# An antibody Fv against a DUF6751 family protein

The binder covered a surface of strands and adjoining loops on a DUF6751 family protein from Absicoccus. Its heavy chain lay over valine, tyrosine and exposed backbone, while its light chain faced a lysine and an arginine. All structures and binding outcomes here came from computation, with none measured.

Target sequence: MLDADQVITHVYSVYDKATRTNDHKKEVLTGSWFRKSQVAIENRSAVNADSVVVRIPVATVADAPVIKATDYMVLGDADIEGKTLADIKKAYPECFEVQSVTYNMHSVSGYSKHVRVSGS

Starting Fv: VH: QVQLQQSGAEVKKPGESLKISCKGSGYISANDVMGWVRQMPGKGLEWMGIIYPNYGLIRYSPSFQGQVTISADKSISTAYMQWSSLKASDTAMYYCARTGDLDGSDDWYNSANLFDIWGQGTMVTVSS VL: DIQMTQSPSTLSASVGDRVTITCRASQSIDVLVAWYQQKPGKAPKLLIYQDIKLHSGVPSRFSGSESGTEFTLTISSLQPDDFATYYCQQHSETPSTFGQGTKLEIK

Predicted complex (target, then binder):
Amino acid sequence: MLDADQVITHVYSVYDKATRTNDHKKEVLTGSWFRKSQVAIENRSAVNADSVVVRIPVATVADAPVIKATDYMVLGDADIEGKTLADIKKAYPECFEVQSVTYNMHSVSGYSKHVRVSGS
Amino acid sequence: QVQLQQSGAEVKKPGESLKISCKGSGYISANDVMGWVRQMPGKGLEWMGIIYPNYGLIRYSPSFQGQVTISADKSISTAYMQWSSLKASDTAMYYCARTGDLDGSDDWYNSANLFDIWGQGTMVTVSS
Amino acid sequence: DIQMTQSPSTLSASVGDRVTITCRASQSIDVLVAWYQQKPGKAPKLLIYQDIKLHSGVPSRFSGSESGTEFTLTISSLQPDDFATYYCQQHSETPSTFGQGTKLEIK
Repeated sequence: MLDADQVITHVYSVYDKATRTNDHKKEVLTGSWFRKSQVAIENRSAVNADSVVVRIPVATVADAPVIKATDYMVLGDADIEGKTLADIKKAYPECFEVQSVTYNMHSVSGYSKHVRVSGS
Repeated sequence: QVQLQQSGAEVKKPGESLKISCKGSGYISANDVMGWVRQMPGKGLEWMGIIYPNYGLIRYSPSFQGQVTISADKSISTAYMQWSSLKASDTAMYYCARTGDLDGSDDWYNSANLFDIWGQGTMVTVSS
Repeated sequence: DIQMTQSPSTLSASVGDRVTITCRASQSIDVLVAWYQQKPGKAPKLLIYQDIKLHSGVPSRFSGSESGTEFTLTISSLQPDDFATYYCQQHSETPSTFGQGTKLEIK
């Protein structure tokens, strides 16, 4: 957790009752962002298999952000106003769709409690 | 179709422990949620908390935080509620509930607390 | 946390009547309300969600509306099967909360 000082944007979808349609909103978080550079072999050729792991420290279970599969994570404070997810992906090279989330809340110590998020 | 089957009625004494269960049929998706609702005799519905079984994330009502333990075993599609030391005031009907499939993909937002599918209830009686 | 205040506690009505049950939320922003029907000895049944959306299989005589902090369940022409207890719930925020309930009785 020593390097959990990076700004990270969590992009999620909500129902907007003003328009009665679904919309994207953001939540700015502080955490660690680690990209694992990986190469996989597919059809006898090398392809990019990079993954990202994000860790968001939390003091209590009640303070943990709700991050779910299919949400989107962006390194930095992303401007999402008026943008589609495709627009955000083009504008912010460090981003991923959430594939896995683990809430590490077993310890009562604030130093060990965190939300682990990964995707590629 | 999705169904929730709860464990049978319980008669207990104050100070005893108890674990009740709620077993869902069918497959658990990444974002599935199981909730618990208390109804004291002759009273209204009380939201107790929810669990995301796939993530292990639990959210409690402030009124129940520290009073009960919610857990799940996603491998058998089962959620649990557990008391370490029952009180007479725990006498109530306990429902488990979850979201079902609501009108397509546009309604999947805000569904964690929306209870479409309910178990039959588990009556817990705690008396001296 | 969002509190839901439901009224009336008890409502007496006759078959064919139009009835209205109200819930008031402690805040107006980002509140979504569901309505449930519960008959004695049975689990609750979802009627309305996201304030106004009718759940599948629910008769069209049930409707929901909202204005600011006020949320309303309306039964346009009461049928014998509609005598039950009704609950509102805000389902938009965790922790979620239910209203106190309204018992709809035959007059």

Binder residues carry H: or L: for the heavy or light chain, and target residues have no prefix. Numbering is sequential along each chain. Each trial was compared with the parent sequence, the best design up to that point.

## The heavy-chain tyrosines

The first trial, H:Y55I + L:L32G, made predicted affinity fall sharply. H:Y55 in CDR-H2 had packed against K68, V101 and Y103 and hydrogen-bonded to the A69 backbone, while L:L32 in CDR-L1 rested on Y15 and K17. The variant could not be placed reliably, perhaps because both patches lost side-chain surface.

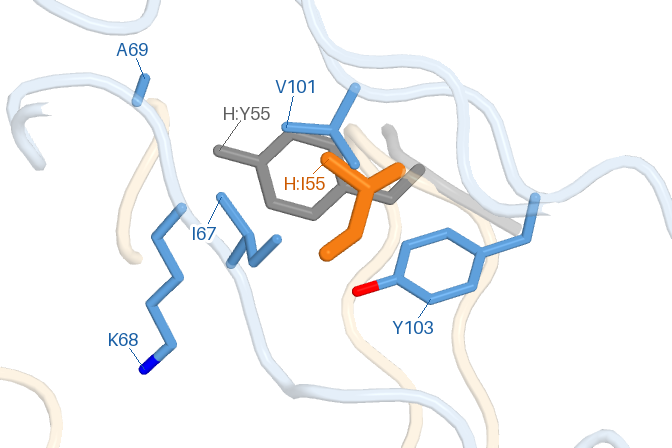
H:Y55I near K68, A69, V101 and Y103, with the old side chain gray, the new one orange and target residues blue. These views use one predicted model apiece and draw its polar contacts as dashes; a bond that most other predictions lack is treated as absent in the text.

H:N31E + H:Y109F was computed to be strongly unfavorable and gave no dependable complex. H:N31 in CDR-H1 had touched K68 and hydrogen-bonded to the A69 backbone, and H:Y109 in CDR-H3 lay against V14 and N22. Glutamate lacks asparagine's donor group and phenylalanine lacks tyrosine's hydroxyl, so either could have mattered.

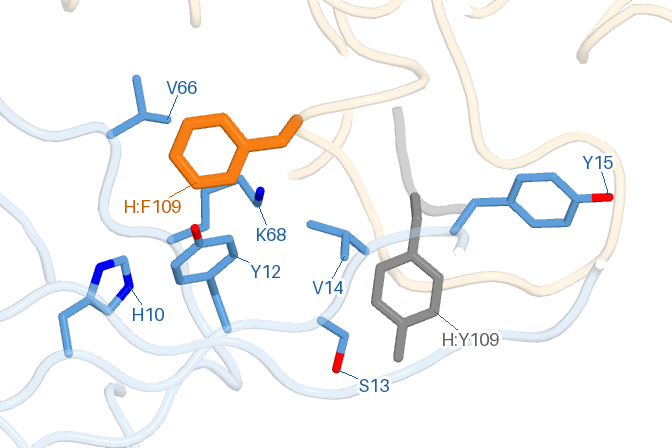
H:Y109F overlaid on the parent pose, near H10, Y12, V14 and K68.

With H:Y109F + L:I52T, predicted affinity again decreased greatly, leaving the pose uncertain. L:I52 in CDR-L2 had packed on R20, and threonine offers less nonpolar surface. The tyrosine change appeared in both this trial and the previous one, casting suspicion on it without isolating it.

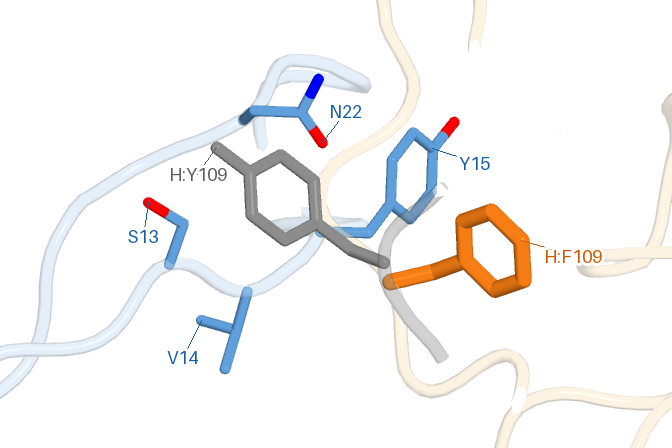
H:Y109F overlaid on the parent pose, near S13, V14, Y15 and N22.

## CDR-H2 beside V66 and Y103

H:Y52K + H:L57P was far less likely to bind, by the model, and found no clear orientation. H:Y52 had only grazed V66 and K68, whereas H:L57 packed on V66 and Y103. Lysine may have repelled K68, and proline may have distorted the loop.

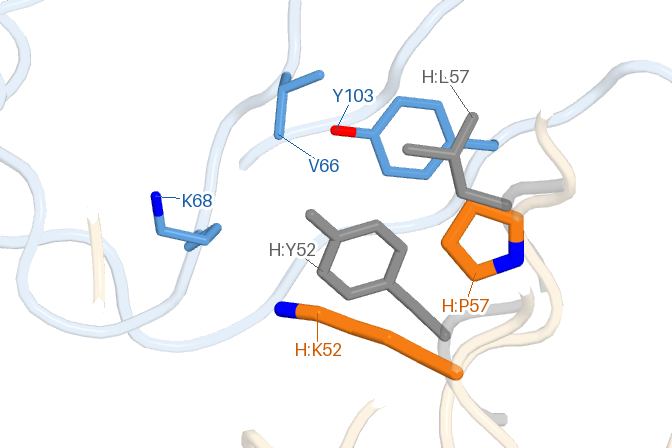
H:Y52K + H:L57P overlaid on the parent pose, near V66, K68 and Y103.

For H:L57E + L:D51R, predicted affinity fell steeply, and no trustworthy pose emerged. Glutamate put a charge where leucine had met a nonpolar patch. In CDR-L2, L:D51 had formed salt bridges with K17 and R20, which arginine would be expected to repel.

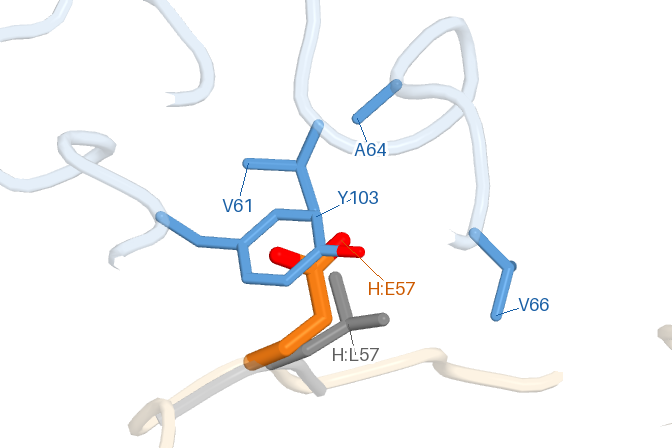
H:L57E overlaid on the parent pose, near V66 and Y103.

The pair H:Y52F + H:L57N was computed to be highly unfavorable. Phenylalanine kept the ring at a marginal contact, making the polar asparagine beside V66 and Y103 the likelier problem. With the complex unresolved, that remained an inference.

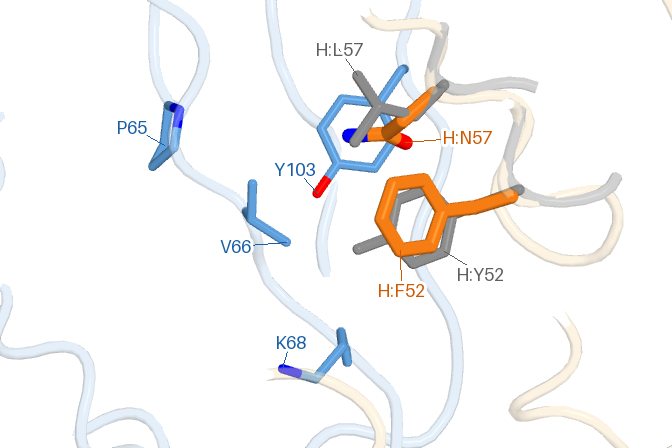
H:Y52F + H:L57N overlaid on the parent pose, near V66, K68 and Y103.

H:L57T + L:V31L brought a large decrease in predicted affinity and no settled binding mode. Threonine is shorter and more polar than leucine, plausibly a poor match for V66 and Y103. L:V31 in CDR-L1 had bonded to K17 through its backbone, which leucine could in principle also do.

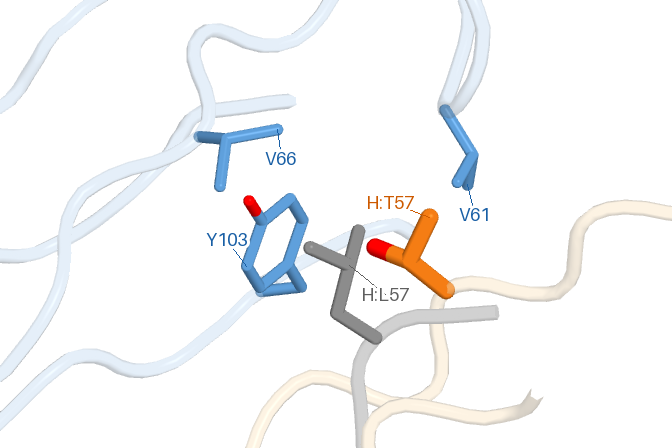
H:L57T near V61, V66 and Y103.

## The light chain facing K17 and R20

After H:D106N + L:D51I, the Fv was much less likely to bind, by the model, and its placement was doubtful. H:D106 in CDR-H3 had merely brushed N22. Isoleucine removed the charge that paired L:D51 with K17 and R20, probably the greater cost.

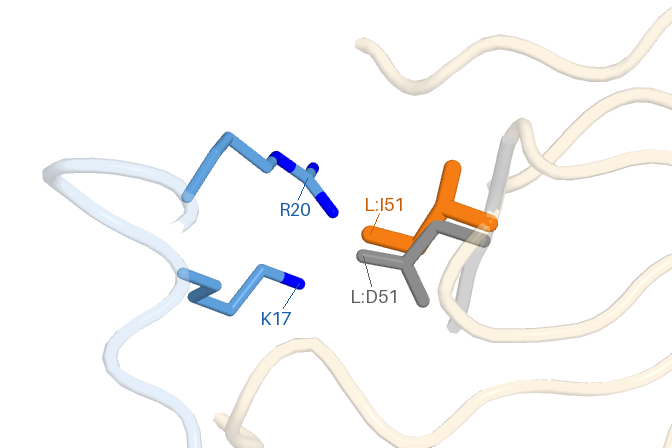
L:D51I overlaid on the parent pose, near K17 and R20.

Predicted affinity fell far with H:N31Y + L:Q50A, which yielded no reliable structure. Tyrosine replaced the small amide beside K68 and A69 with a bulky ring. L:Q50 in CDR-L2 had packed on Y15 and bonded to R20 through its backbone, and alanine would probably lose that packing.

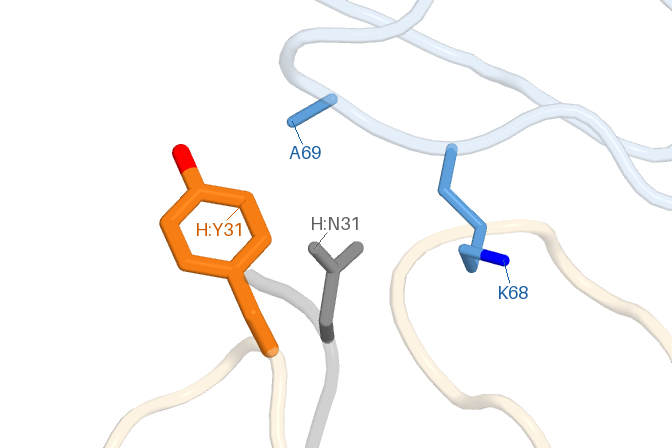
H:N31Y overlaid on the parent pose, near K68 and A69.

H:I58V + L:V31P proved strongly unfavorable in the computation and lacked a convincing pose. H:I58 in CDR-H2 had made no consistent target contact. Proline restricts the backbone and has no amide hydrogen, so it may have disturbed the bond from L:V31 to K17.

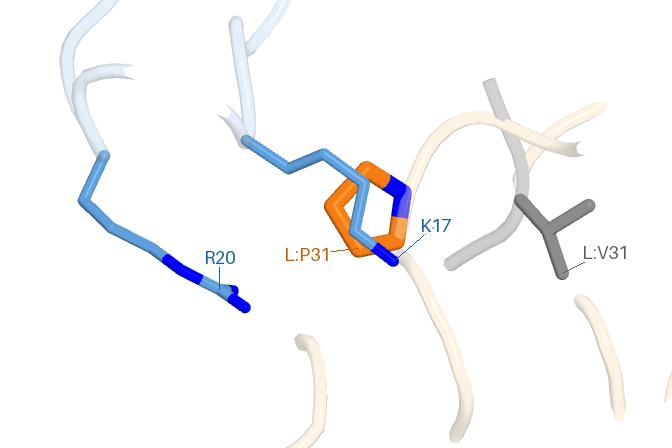
L:V31P overlaid on the parent pose, near K17 and R20.

## Heavy-chain loops along the target backbone

H:R59G alone caused a large fall in predicted affinity. This CDR-H2 arginine had hydrogen-bonded to the backbone of V61 and A64. Glycine has no side chain to reach them, and the absence of a dependable pose suggested that those bonds helped anchor the Fv.

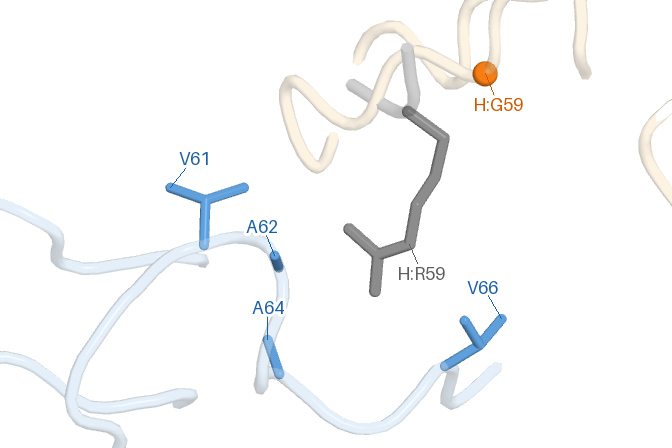
H:R59G near V61, A62, A64 and V66.

Another single change, H:N110Y, made binding far less likely, by the model. H:N110 in CDR-H3 had only skimmed V14 and Y15, so lost contacts did not explain the result. The ring may have been too large, but the pose was too uncertain to tell.

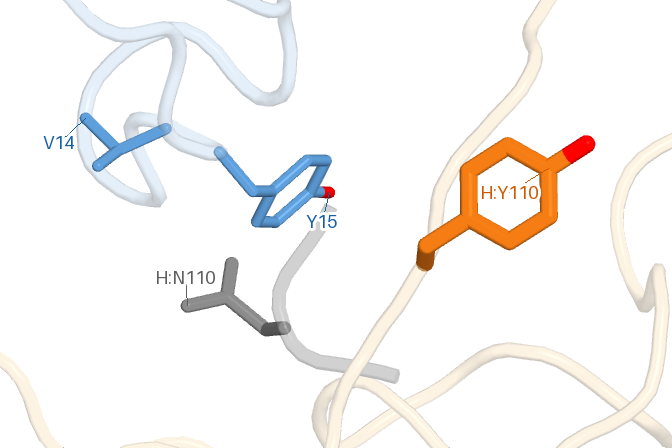
H:N110Y overlaid on the parent pose, near V14 and Y15.

With H:A30K + H:T99N, predicted affinity rose, and the variant became the parent sequence. Alanine in CDR-H1 had hardly reached A69, but the longer lysine packed on it and hydrogen-bonded to the Q99 backbone. Position H:99 in CDR-H3 made no steady contact before or after. Further along that loop, H:W108 gained packing on V14, and H:Y109 gained packing on Y12 and a backbone-to-backbone bond with S13. The loop may have seated better, though neither change could be credited alone.

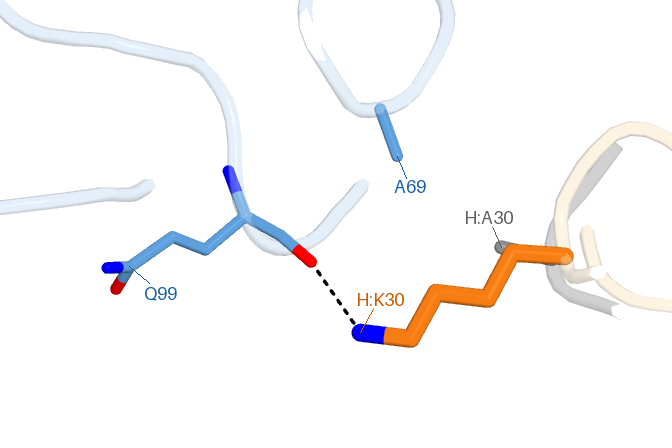
H:A30K near A69 and Q99.

On this new parent sequence, H:L57E + H:N110I decreased predicted affinity sharply and left no credible pose. Glutamate again faced V66 and Y103. H:N110 by now packed on Y15 and hydrogen-bonded to its backbone, a bond that isoleucine's side chain cannot make.

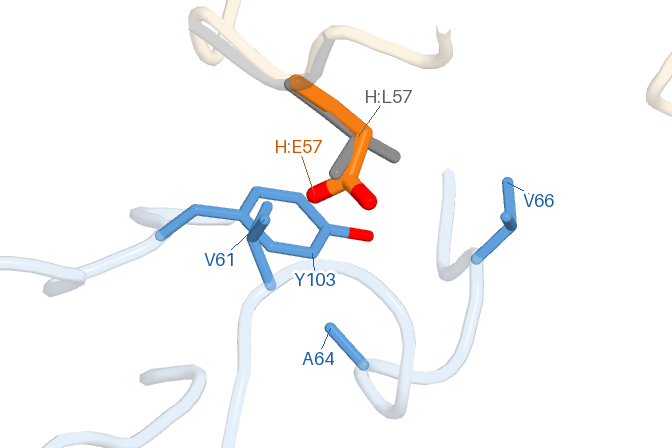
H:L57E overlaid on the parent pose, near V66 and Y103.

H:Y55L was computed to be unfavorable. Leucine kept the packing on V101 and Y103 but lost K68 and the bond to A69. The H:N31 bond to A69, H:L57 packing on V66 and H:W108 packing on V14 also vanished. New contacts from H:R59 to A62 and H:D107 to Y15 did not compensate, suggesting that tyrosine's reach and hydroxyl both served this site.

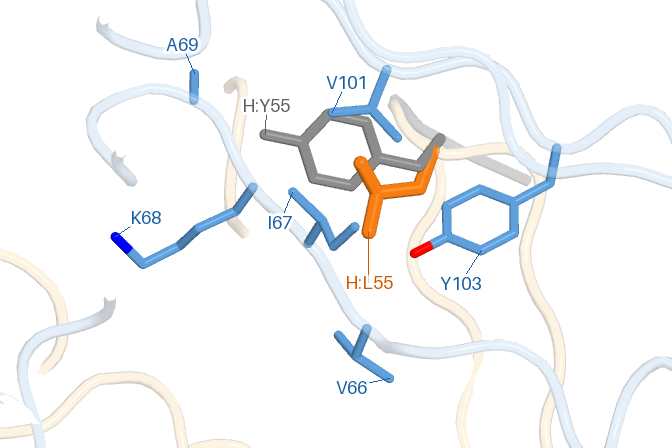
H:Y55L near K68, A69, V101 and Y103.

## The middle of CDR-H3

H:D107N increased predicted affinity and was carried forward. Both aspartate and asparagine bonded to K68 through their backbone, so the contacts did not explain the gain. Removing a charge without a salt-bridge partner may have lowered the cost of shedding water.

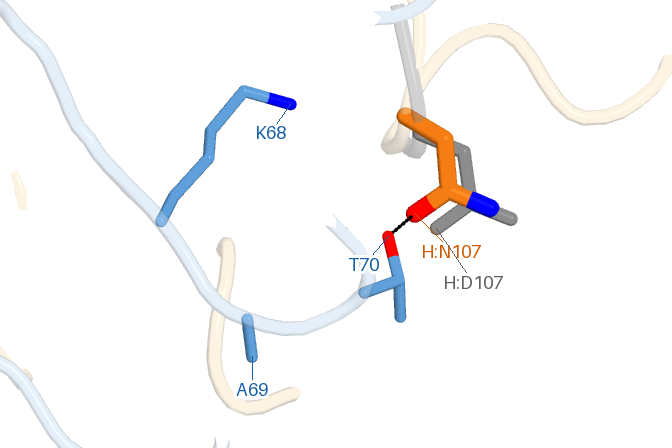
H:D107N near K68, A69 and T70.

Predicted affinity rose with H:D106G + H:W108L, and both changes joined the parent sequence. Glycine preserved the backbone bond to K68 that H:D106 had by then acquired. Tryptophan had packed on S13, V14 and Y15 and hydrogen-bonded to N22, while leucine simply packed on S13, V14 and N22. H:Y52 lost its packing on V66. A smaller, less charged loop may have fitted more easily, but the two effects could not be separated.

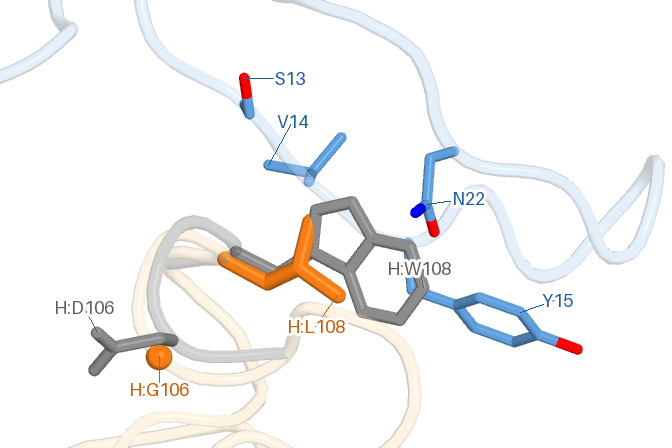
H:D106G + H:W108L near S13, V14, Y15 and N22.

## The assembled interface

The best design combined H:A30K + H:T99N + H:D106G + H:D107N + H:W108L. By the model, it was far more likely to bind than the starting Fv, and its interface was predicted with confidence.

Final Fv: VH: QVQLQQSGAEVKKPGESLKISCKGSGYISKNDVMGWVRQMPGKGLEWMGIIYPNYGLIRYSPSFQGQVTISADKSISTAYMQWSSLKASDTAMYYCARNGDLDGSGNLYNSANLFDIWGQGTMVTVSS VL: DIQMTQSPSTLSASVGDRVTITCRASQSIDVLVAWYQQKPGKAPKLLIYQDIKLHSGVPSRFSGSESGTEFTLTISSLQPDDFATYYCQQHSETPSTFGQGTKLEIK

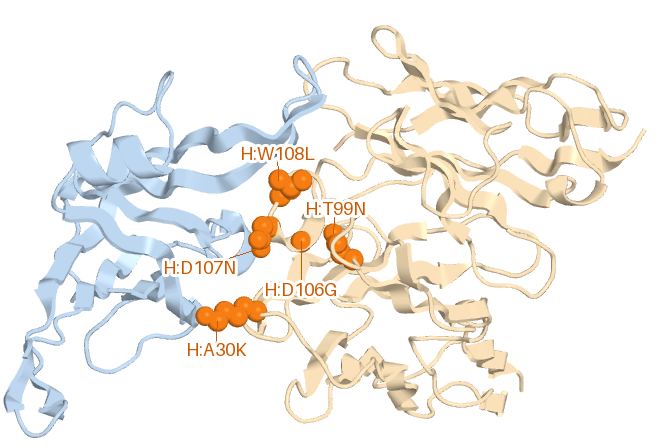
The final complex, with the target pale blue, the binder pale orange and the changed side chains as orange spheres.

## What this target wants

The predictions favored hydrogen bonds to the target's backbone alongside nonpolar packing. Single changes supported arginine at H:59 for V61 and A64, tyrosine at H:55 for the patch around A69 and Y103, and asparagine at H:110 beside Y15. They also favored asparagine over aspartate at H:107.

Paired changes gave weaker support for leucine at H:57 against V66 and Y103, asparagine at H:31 beside A69, and tyrosine at H:109. In the final model, H:Y109 hydrogen-bonded to H10, D71 and the backbone of S13, V66 and K68. Lysine at H:30 with asparagine at H:99, and glycine at H:106 with leucine at H:108, were favored as pairs.

On the light chain, the modelled interface kept acidic L:D51 and framework L:E66 against K17 and R20, with L:L32, L:Q50 and L:K53 packing on Y15. The predictions argued against polar residues at H:57, loss of the negative charge at L:51, proline at H:57 or L:31, and removal of side chains that reach the target's backbone.